Scientist: What surface of the target does this nanobody cover?

Colleague: The target is an NTF2 fold domain-containing protein from Flavobacteriia, and the binder lies across a helical stretch, a neighbouring strand and the adjoining loops. All structures and outcomes here are model predictions, plausible but unverified by measurement.

Scientist: The target sequence is: MESPLIPKKENAIDYAENILFELYGKEKIQYEKPYQIHLICDYWIMTGTLPKGMKGGTFELVFDSWNGKILILKHGK

The starting binder, our first reference, is: QVQLQESGGGLVQAGGSLRLSCAASGSTSGIAKIGWYRQAPGKQRELLASITKDDVTNYADSVKDRFTISRDNAKNTVYLQINSLKPEDTAVYYCNSLTIYTYGDPEHYWGQGTQVTVSS

Predicted structure:
């Protein structure tokens, strides 16, 4: 029986943070907590929270739970 | 694989300017950020400026008033305009790509570097 490469929420957060910290910086991404993260149709969908009083957007990251393939990776602004 | 080629360095008088180019080739669709670094003899390599694919720029405080990073997407090239050059800016200038592959950890690729020499 096969299982996804990224089966649980904590696995998905670790995978996502490794990417997001390298790209945008750890401090910036930590200021955009809490994360929203959901598994929908075998895809992890993760977004941040815009810090209060800030304009623009936060990150969006969507990836396949089975193989980690990234479908969306962006940061608003 | 990503290949990076720097150009535009040379000898310049203090107060002068240069525009450095970083041309990317190979599997470039995964490049998420390009950064410019420099390393003087006997010193550690330092980050000067970076630009993400979303056009978010960052600058080191030491250079933010004199250096400007920009991108030409049609040419897969990132530029660093370096103005008001001082002898202490003498170094080898490197570009670096942060590449995000579908299945793995982010990877960094480096160019060979271009020498900038500022004479008094």
């Amino acid at each position: 029986m096969e299982s996804p490469l990224i089966p649980k929420k904590e696995n998905a957060i670790d995978y996502a943070e490794n990417i997001l910290f390298e790209l945008y910086g750890k401090e910036k991404i930590q200021y955009e907590k809490p994360y929203q993260i959901h598994l929908i149709c075998d895809y992890w969908i993760m977004t941040g929270t815009l810090p209060k009083g800030m304009k623009g957007g936060t990150f969006e990251l969507v990836f396949d739970s089975w193989n980690g393939k990234i479908l969306i990776l962006k940061h608003g602004k | 694989q990503v290949q990076l080629q720097e150009s535009g360095g040379g000898l310049v008088q203090a107060g002068g300017s240069l525009r450095l180019s970083c041309a990317a080739s190979g599997s470039t669709s995964g490049i998420a950020k390009i950064g410019w670094y420099r390393q003087a003899p006997g010193k550690q390599r330092e980050l000067l400026a970076s630009i993400t694919k979303d056009d978010v720029t960052n600058y080191a405080d030491s250079v933010k008033d004199r250096f400007t990073i920009s991108r030409d997407n049609a040419k897969n090239t990132v530029y660093l305009q370096i103005n008001s050059l001082k002898p202490e800016d003498t170094a080898v200038y490197y570009c670096n790509s942060l590449t995000i592959y579908t299945y793995g950890d982010p990877e960094h690729y480096w160019g060979q570097g271009t020498q900038v020499t500022v004479s008094s």

Numbering runs sequentially along each chain, without an antibody scheme. What holds them together?

Colleague: In the binder's CDR1, Ala32 and Lys33 rest against target Leu23, and Lys33 hydrogen-bonds to the backbone of target Glu22. In CDR2, Asp54 bonds to target Tyr24 and the His75 backbone. CDR3 spans target Asn18, Ile19, Glu22, Leu23 and Lys69.

Scientist: Say we put glutamate in place of Lys53 in CDR2, with valine in place of Ile100 and tyrosine in place of Thr102 in CDR3. Gain, loss, or no real change?

Colleague: A predicted loss. In the reference, Lys53 has no stable partner, Ile100 grazes target Ile19, Ile70 and Leu73, and Thr102 meets target Lys69. The variant cannot be placed reliably, so contacts cannot tell us which mutation is responsible.

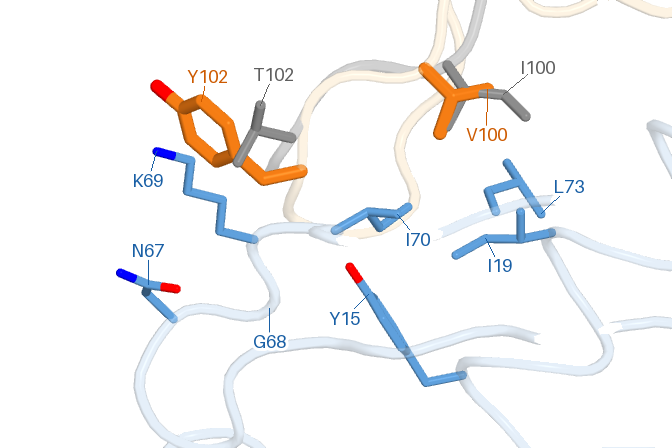
Tyrosine in place of Thr102 and valine in place of Ile100 near target Ile19, Lys69, Ile70 and Leu73, with old side chains gray, new ones orange and target residues blue. Each close-up shows one of several predicted models, with close polar atoms joined by dashes; the description keeps to bonds found in a majority of the models.

Scientist: Is binding preserved, improved, or reduced with tyrosine in place of Lys53, histidine in place of Thr102 and glutamine in place of Tyr103?

Colleague: Preserved, in the prediction. Tyr53 adds a hydrogen bond to the target's Leu73 backbone, His102 still meets target Lys69, and Gln103, like the tyrosine, only skims the loop around target Asn67. The extra bond brings no net benefit, so the reference stays.

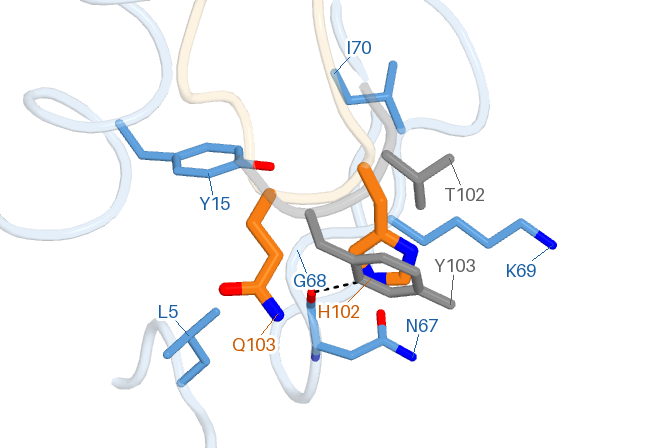
Histidine in place of Thr102 and glutamine in place of Tyr103, near target Tyr15, Asn67 and Lys69.

Scientist: Imagine isoleucine in place of both Val56 in CDR2 and Thr102. How would affinity compare?

Colleague: Predicted affinity is much higher. Val56 has no lasting contact, whereas the longer Ile56 reaches target Tyr24 and Lys77. Ile102 trades the Lys69 contact for a backbone-to-backbone hydrogen bond with target Ile70, while binder Ile100 settles against Leu23 and Tyr103 against Lys69. Better nonpolar burial and backbone pairing may both contribute. This becomes the reference.

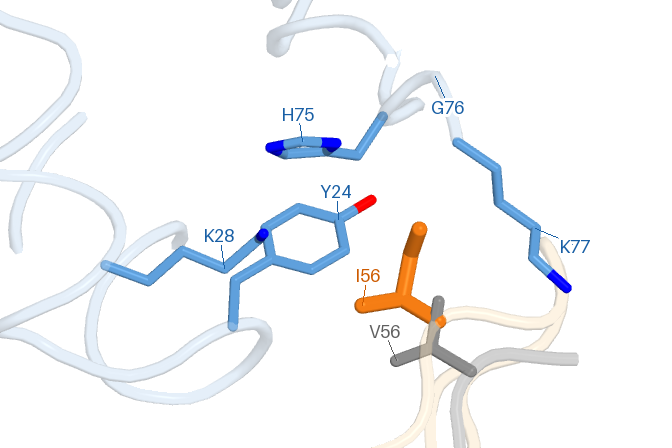
Isoleucine in place of Val56, near target Tyr24, Lys28 and Lys77.

Scientist: True or false: serine in place of Asp54, with tyrosine in place of Ile100, would outperform the reference.

Colleague: False, it is predicted to underperform badly, with no dependable binding arrangement. Serine may be too short for Asp54's bonds to target Tyr24 and His75, and tyrosine too bulky for Ile100's hydrophobic spot among target Ile19, Leu23 and Leu73.

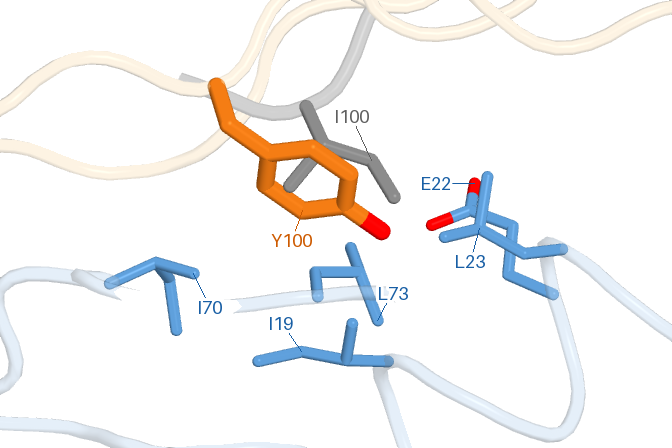
Tyrosine in place of Ile100, near target Ile19, Leu23 and Leu73.

Scientist: Explain what valine in place of Ala32 and arginine in place of Tyr103 do to binding.

Colleague: They severely impair predicted binding. Val32 still touches target Leu23, but Arg103 leaves target Asn67 and Lys69 for the Leu5 backbone. The binder shifts, gaining contacts elsewhere but losing Lys33's bonds to the target's Glu22 and Leu23 backbone. Crowding at 32 or positive charge near Lys69 could be responsible.

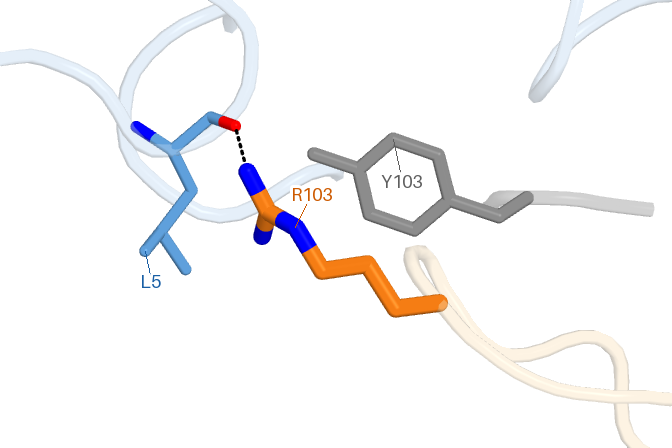
Arginine in place of Tyr103 near target Leu5, with the old binder laid onto the new pose.

Scientist: If the only differences were isoleucine in place of Leu98, tyrosine in place of Ile102 and arginine in place of Pro106, all in CDR3, would binding remain the same?

Colleague: No, it is predicted to increase. Pro106 only brushes the helix, whereas Arg106 forms a salt bridge with target Glu22, bonds to Asn18 and lies against Ile19. Tyr102 keeps the Ile70 backbone bond and adds contact with Lys69, though Ile98 loses Leu23. Complementing Glu22's charge is a plausible but unisolated cause. All three mutations enter the reference, including the Tyr102 that appeared earlier in a losing combination.

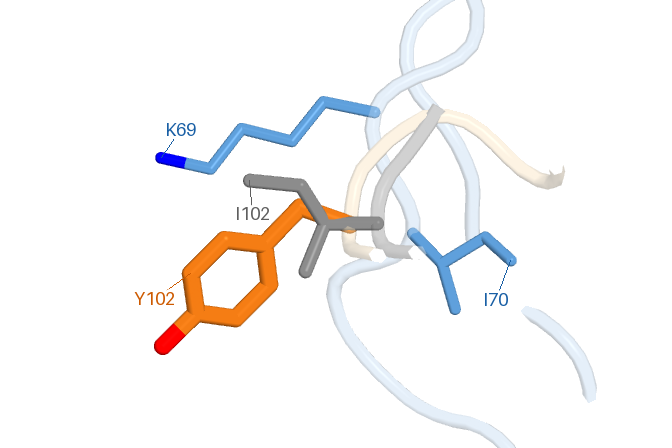
Tyrosine in place of Ile102, beside target Lys69 and Ile70.

Scientist: Say we engineer phenylalanine in place of Ile56 and methionine in place of Tyr103. Gain, loss, or no real change?

Colleague: A modelled loss. Phe56 keeps target Tyr24, Lys28 and His75 but gives up Lys77. Met103 gains a backbone bond with target Asn67 but leaves Lys69. Despite other new bonds, binder Tyr102 loses its pairing with Ile70, and Lys33 its bond to Leu23.

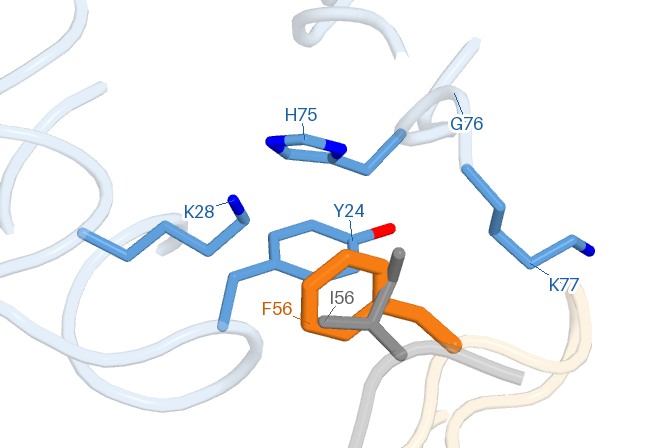
Phenylalanine in place of Ile56, among target Tyr24, Lys28, His75 and Lys77.

Scientist: With tyrosine in place of Ile56 and leucine in place of Tyr103, is binding preserved, improved, or reduced?

Colleague: Reduced, the model says. Again position 56 loses target Lys77, position 103 loses Lys69, and the same bonds from binder Lys33 and Tyr102 disappear. Binder Asn58 also releases the Tyr24 backbone. A ring may fit poorly at 56, or be missed at 103.

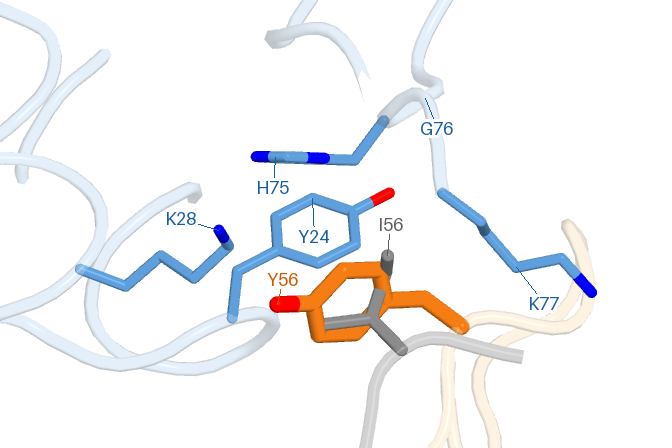
Tyrosine in place of Ile56, among target Tyr24, Lys28, His75 and Lys77.

Scientist: Imagine tryptophan in place of both Ala32 and Ile56, plus histidine in place of Ile98. How would affinity compare?

Colleague: Expected affinity is far lower, and no convincing complex emerges. The original side chains all sit against the target's helical stretch, at Leu23, Tyr24 and Glu22 respectively, where rings might obstruct a close approach.

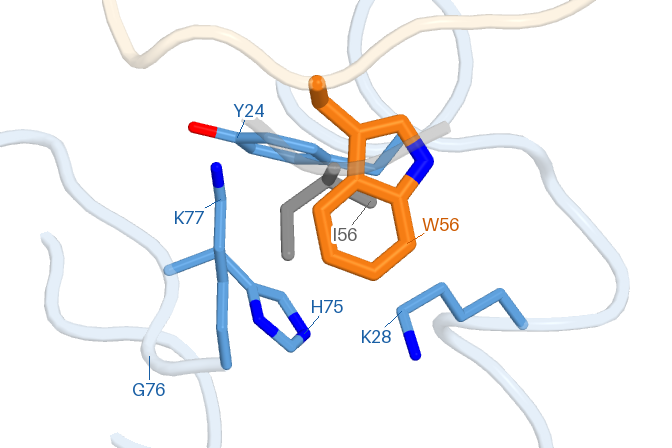
Tryptophan in place of Ile56, near target Tyr24, Lys28, His75 and Lys77.

Scientist: True or false: tryptophan in place of Asp55 in CDR2, with lysine in place of His108 in CDR3, would beat the reference.

Colleague: False, they are predicted to tie. Trp55 touches target Lys77 as the aspartate does, and Lys108 turns a hydrogen bond with target Glu22 into a salt bridge. With binder Arg106 already paired there, more positive charge may add little. The reference stays.

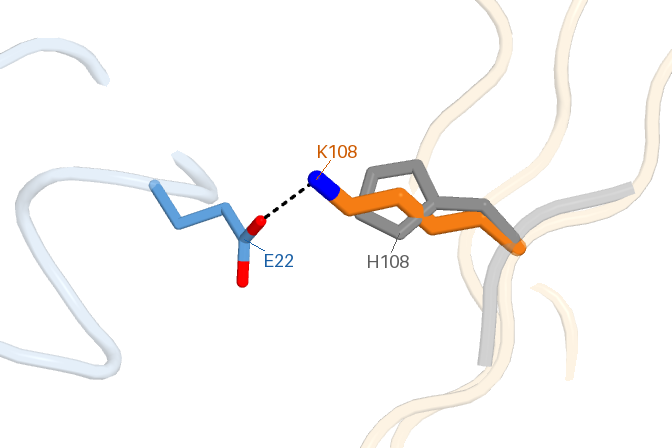
Lysine in place of His108, beside target Glu22.

Scientist: Explain what isoleucine in place of Ala32 and glutamate in place of Asp55 do.

Colleague: They sharply impair modelled binding. Ile32 still meets target Leu23, but Glu55 loses Lys77, and binder Asn58, Ile100 and Arg106 each shed contact with the helical stretch. Every enlargement of Ala32 so far accompanies a large loss, suggesting limited room, although none comes alone.

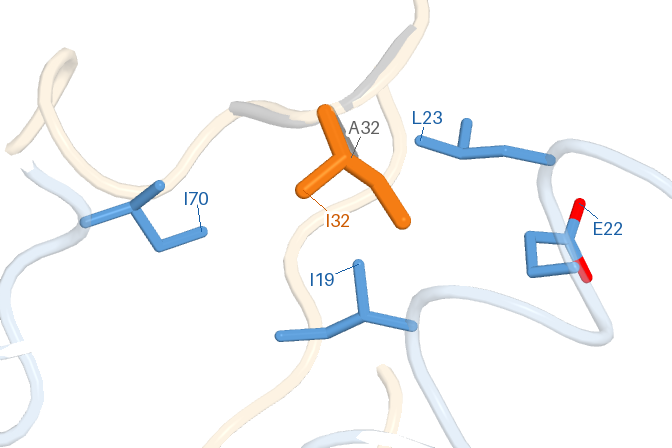
Isoleucine in place of Ala32 near target Glu22 and Leu23, with the old binder laid onto the new pose.

Scientist: With histidine in place of Thr52 and aspartate in place of Asn58 in CDR2, plus isoleucine in place of Arg106, would binding remain the same?

Colleague: No, it is predicted to fall steeply, leaving the binder's placement uncertain. In the reference, Thr52 leans on target Tyr24 and Asn58 bonds to its backbone. Aspartate lacks asparagine's hydrogen-bond donor, and isoleucine cannot reproduce arginine's salt bridge with target Glu22, so several causes are possible.

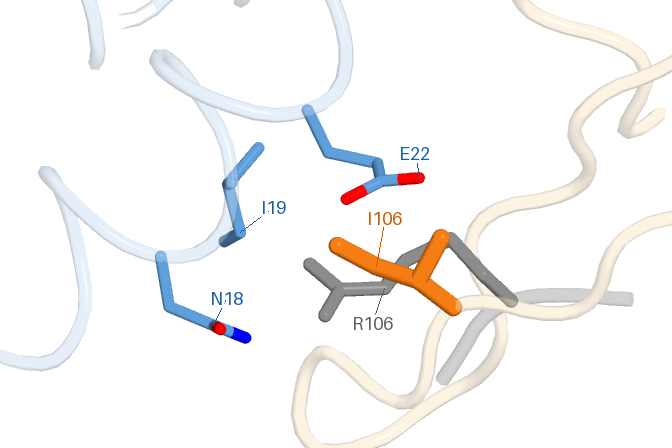
Isoleucine in place of Arg106, near target Asn18, Ile19 and Glu22.

Scientist: Say we introduce glutamate in place of Tyr103 and threonine in place of Arg106. Gain, loss, or no real change?

Colleague: A large predicted loss. Glu103 swaps target Asn67 and Lys69 for a backbone hydrogen bond with Tyr15, while the short Thr106 loses its hold on Asn18, Ile19 and Glu22. A new salt bridge from binder Asp55 to target Lys77 does not compensate.

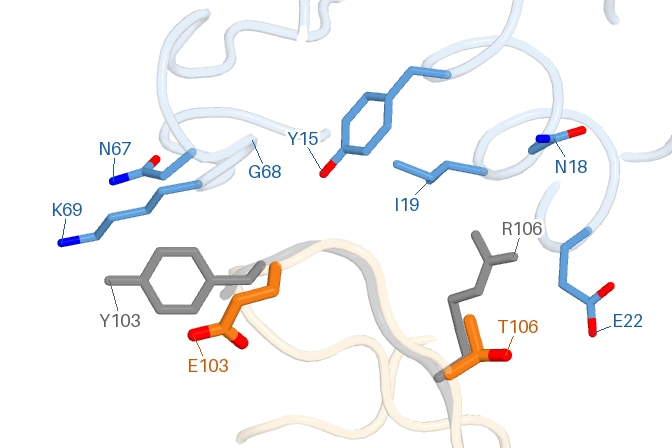
Glutamate in place of Tyr103 and threonine in place of Arg106, near target Tyr15, Asn18, Glu22 and Lys69.

Scientist: Is binding preserved, improved, or reduced with asparagine in place of both Tyr103 and Arg106?

Colleague: Greatly reduced, by prediction. Asn103 likewise leaves the loop for target Tyr15, and Asn106 only just reaches target Glu22. Polarity alone apparently cannot replace tyrosine's broad ring and arginine's length and charge.

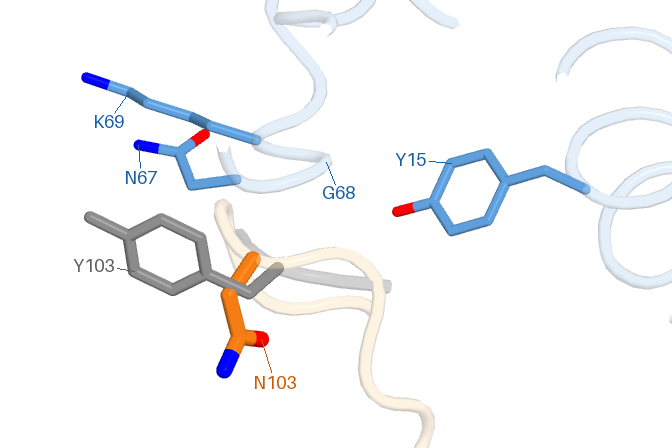
Asparagine in place of Tyr103, near target Tyr15, Asn67 and Lys69.

Scientist: Imagine asparagine in place of Asp54 and glutamine in place of Gly104 in CDR3. How would affinity compare?

Colleague: Computed affinity is much lower, without a trustworthy pose. Asparagine keeps Asp54's size but removes the charge that probably strengthens its bonds to target Tyr24 and His75. Gly104 lies close to target Tyr15, Ile19 and Ile70, where a side chain might also intrude.

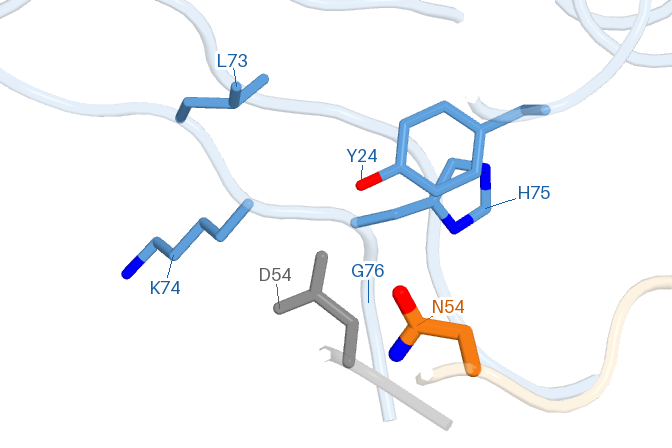
Asparagine in place of Asp54, near target Tyr24, Lys74 and His75.

Scientist: True or false: aspartate in place of Gly30 in CDR1, with leucine in place of Ile98, would outperform the reference.

Colleague: True, it is predicted to do better. The restored Leu98 reaches target Leu23 as well as Glu22. Binder Thr52 also gains Leu23 and Ile100 regains Leu73, although Ala32 loses Leu23 and Arg106 loses Ile19. Leucine's shape may suit this patch, but Asp30, which like the glycine makes no persistent contact, could help indirectly. Both are carried forward.

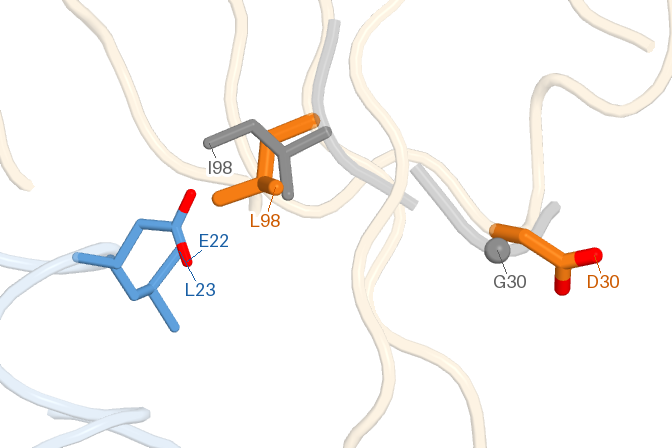
Leucine in place of Ile98 and aspartate in place of Gly30, with target Glu22 and Leu23.

Scientist: Explain what methionine in place of Asp54 and asparagine in place of Arg106 do.

Colleague: They strongly impair predicted binding, and the model cannot settle on a complex. Methionine cannot match the aspartate's bonds to target Tyr24 and His75, and asparagine forfeits the Glu22 salt bridge, so both ends of the interface probably suffer.

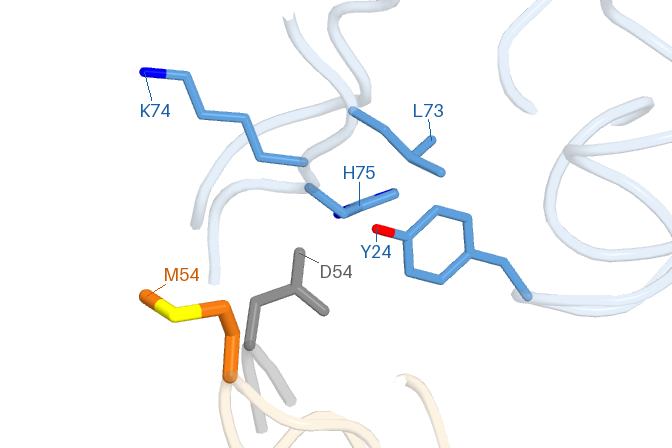
Methionine in place of Asp54 near target Tyr24 and His75, with the variant laid onto the earlier design's pose.

Scientist: With glutamate in place of Lys33 and arginine in place of Tyr103, would binding remain the same?

Colleague: No, it is expected to drop greatly, with no credible docking. Lys33 donates hydrogen bonds to the backbone of target Glu22 and Leu23, which glutamate's side chain cannot do. Arginine would replace the ring lying against target Lys69 with a like charge.

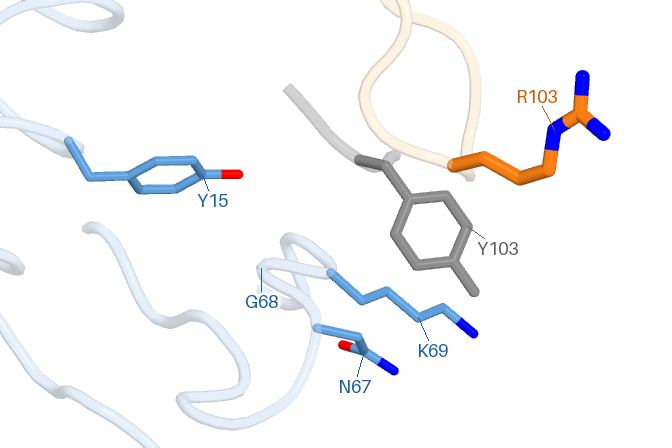
Arginine in place of Tyr103 near target Tyr15, Asn67 and Lys69, with the variant laid onto the earlier design's pose.

Scientist: Say we use asparagine in place of Leu98 and tryptophan in place of Tyr101 in CDR3. Gain, loss, or no real change?

Colleague: A large computed loss. Asn98 bonds to target Glu22 but abandons Leu23, as does binder Thr52, and Trp101 loses the tyrosine's faint contact with target Ile70. A polar bond seems poor payment for lost hydrophobic cover.

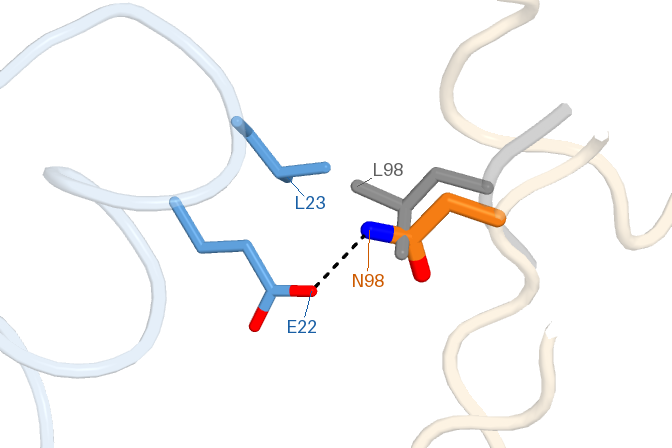
Asparagine in place of Leu98, beside target Glu22 and Leu23.

Scientist: Which design is best overall?

Colleague: The one with aspartate in place of Gly30, isoleucine in place of Val56, tyrosine in place of Thr102 and arginine in place of Pro106. It has a confidently modelled interface and far better predicted binding than the start: QVQLQESGGGLVQAGGSLRLSCAASGSTSDIAKIGWYRQAPGKQRELLASITKDDITNYADSVKDRFTISRDNAKNTVYLQINSLKPEDTAVYYCNSLTIYYYGDREHYWGQGTQVTVSS

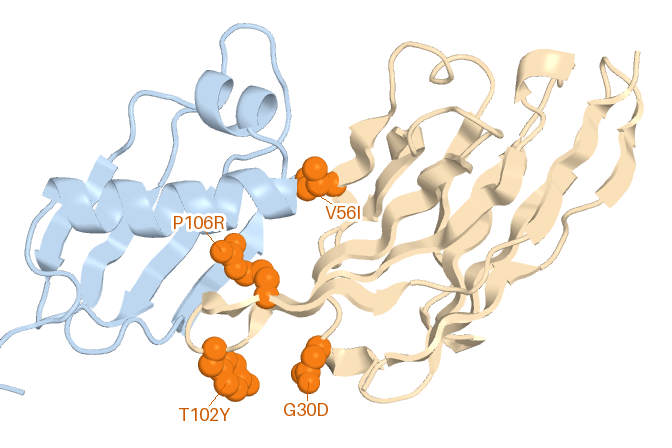
The whole final complex, with the target pale blue, the binder pale orange and side chains that differ from the start as orange spheres.

Scientist: So what does this target want from a binder?

Colleague: The predictions favor nonpolar cover of target Leu23 by binder Leu98 and Ile100, with Lys33 bonding to the nearby backbone. Target Glu22 and Asn18 suit a long, positive Arg106, with His108 also bonding to Glu22. Around target Tyr24 and His75, they favor Asp54 and Asn58 for hydrogen bonds, and Thr52 and the branched, aliphatic Ile56 for close fit. Along the target's Asn67 to Ile70 loop, they favor tyrosines at 102 and 103, with 102 pairing backbone to backbone.

They disfavor enlarging Ala32, reversing Lys33's charge, replacing Asp54 or Arg106, aromatic rings at 56, polar side chains at 98 and charges at 103. Since every variant combines mutations, these preferences remain inferences, firmest where the pattern repeats.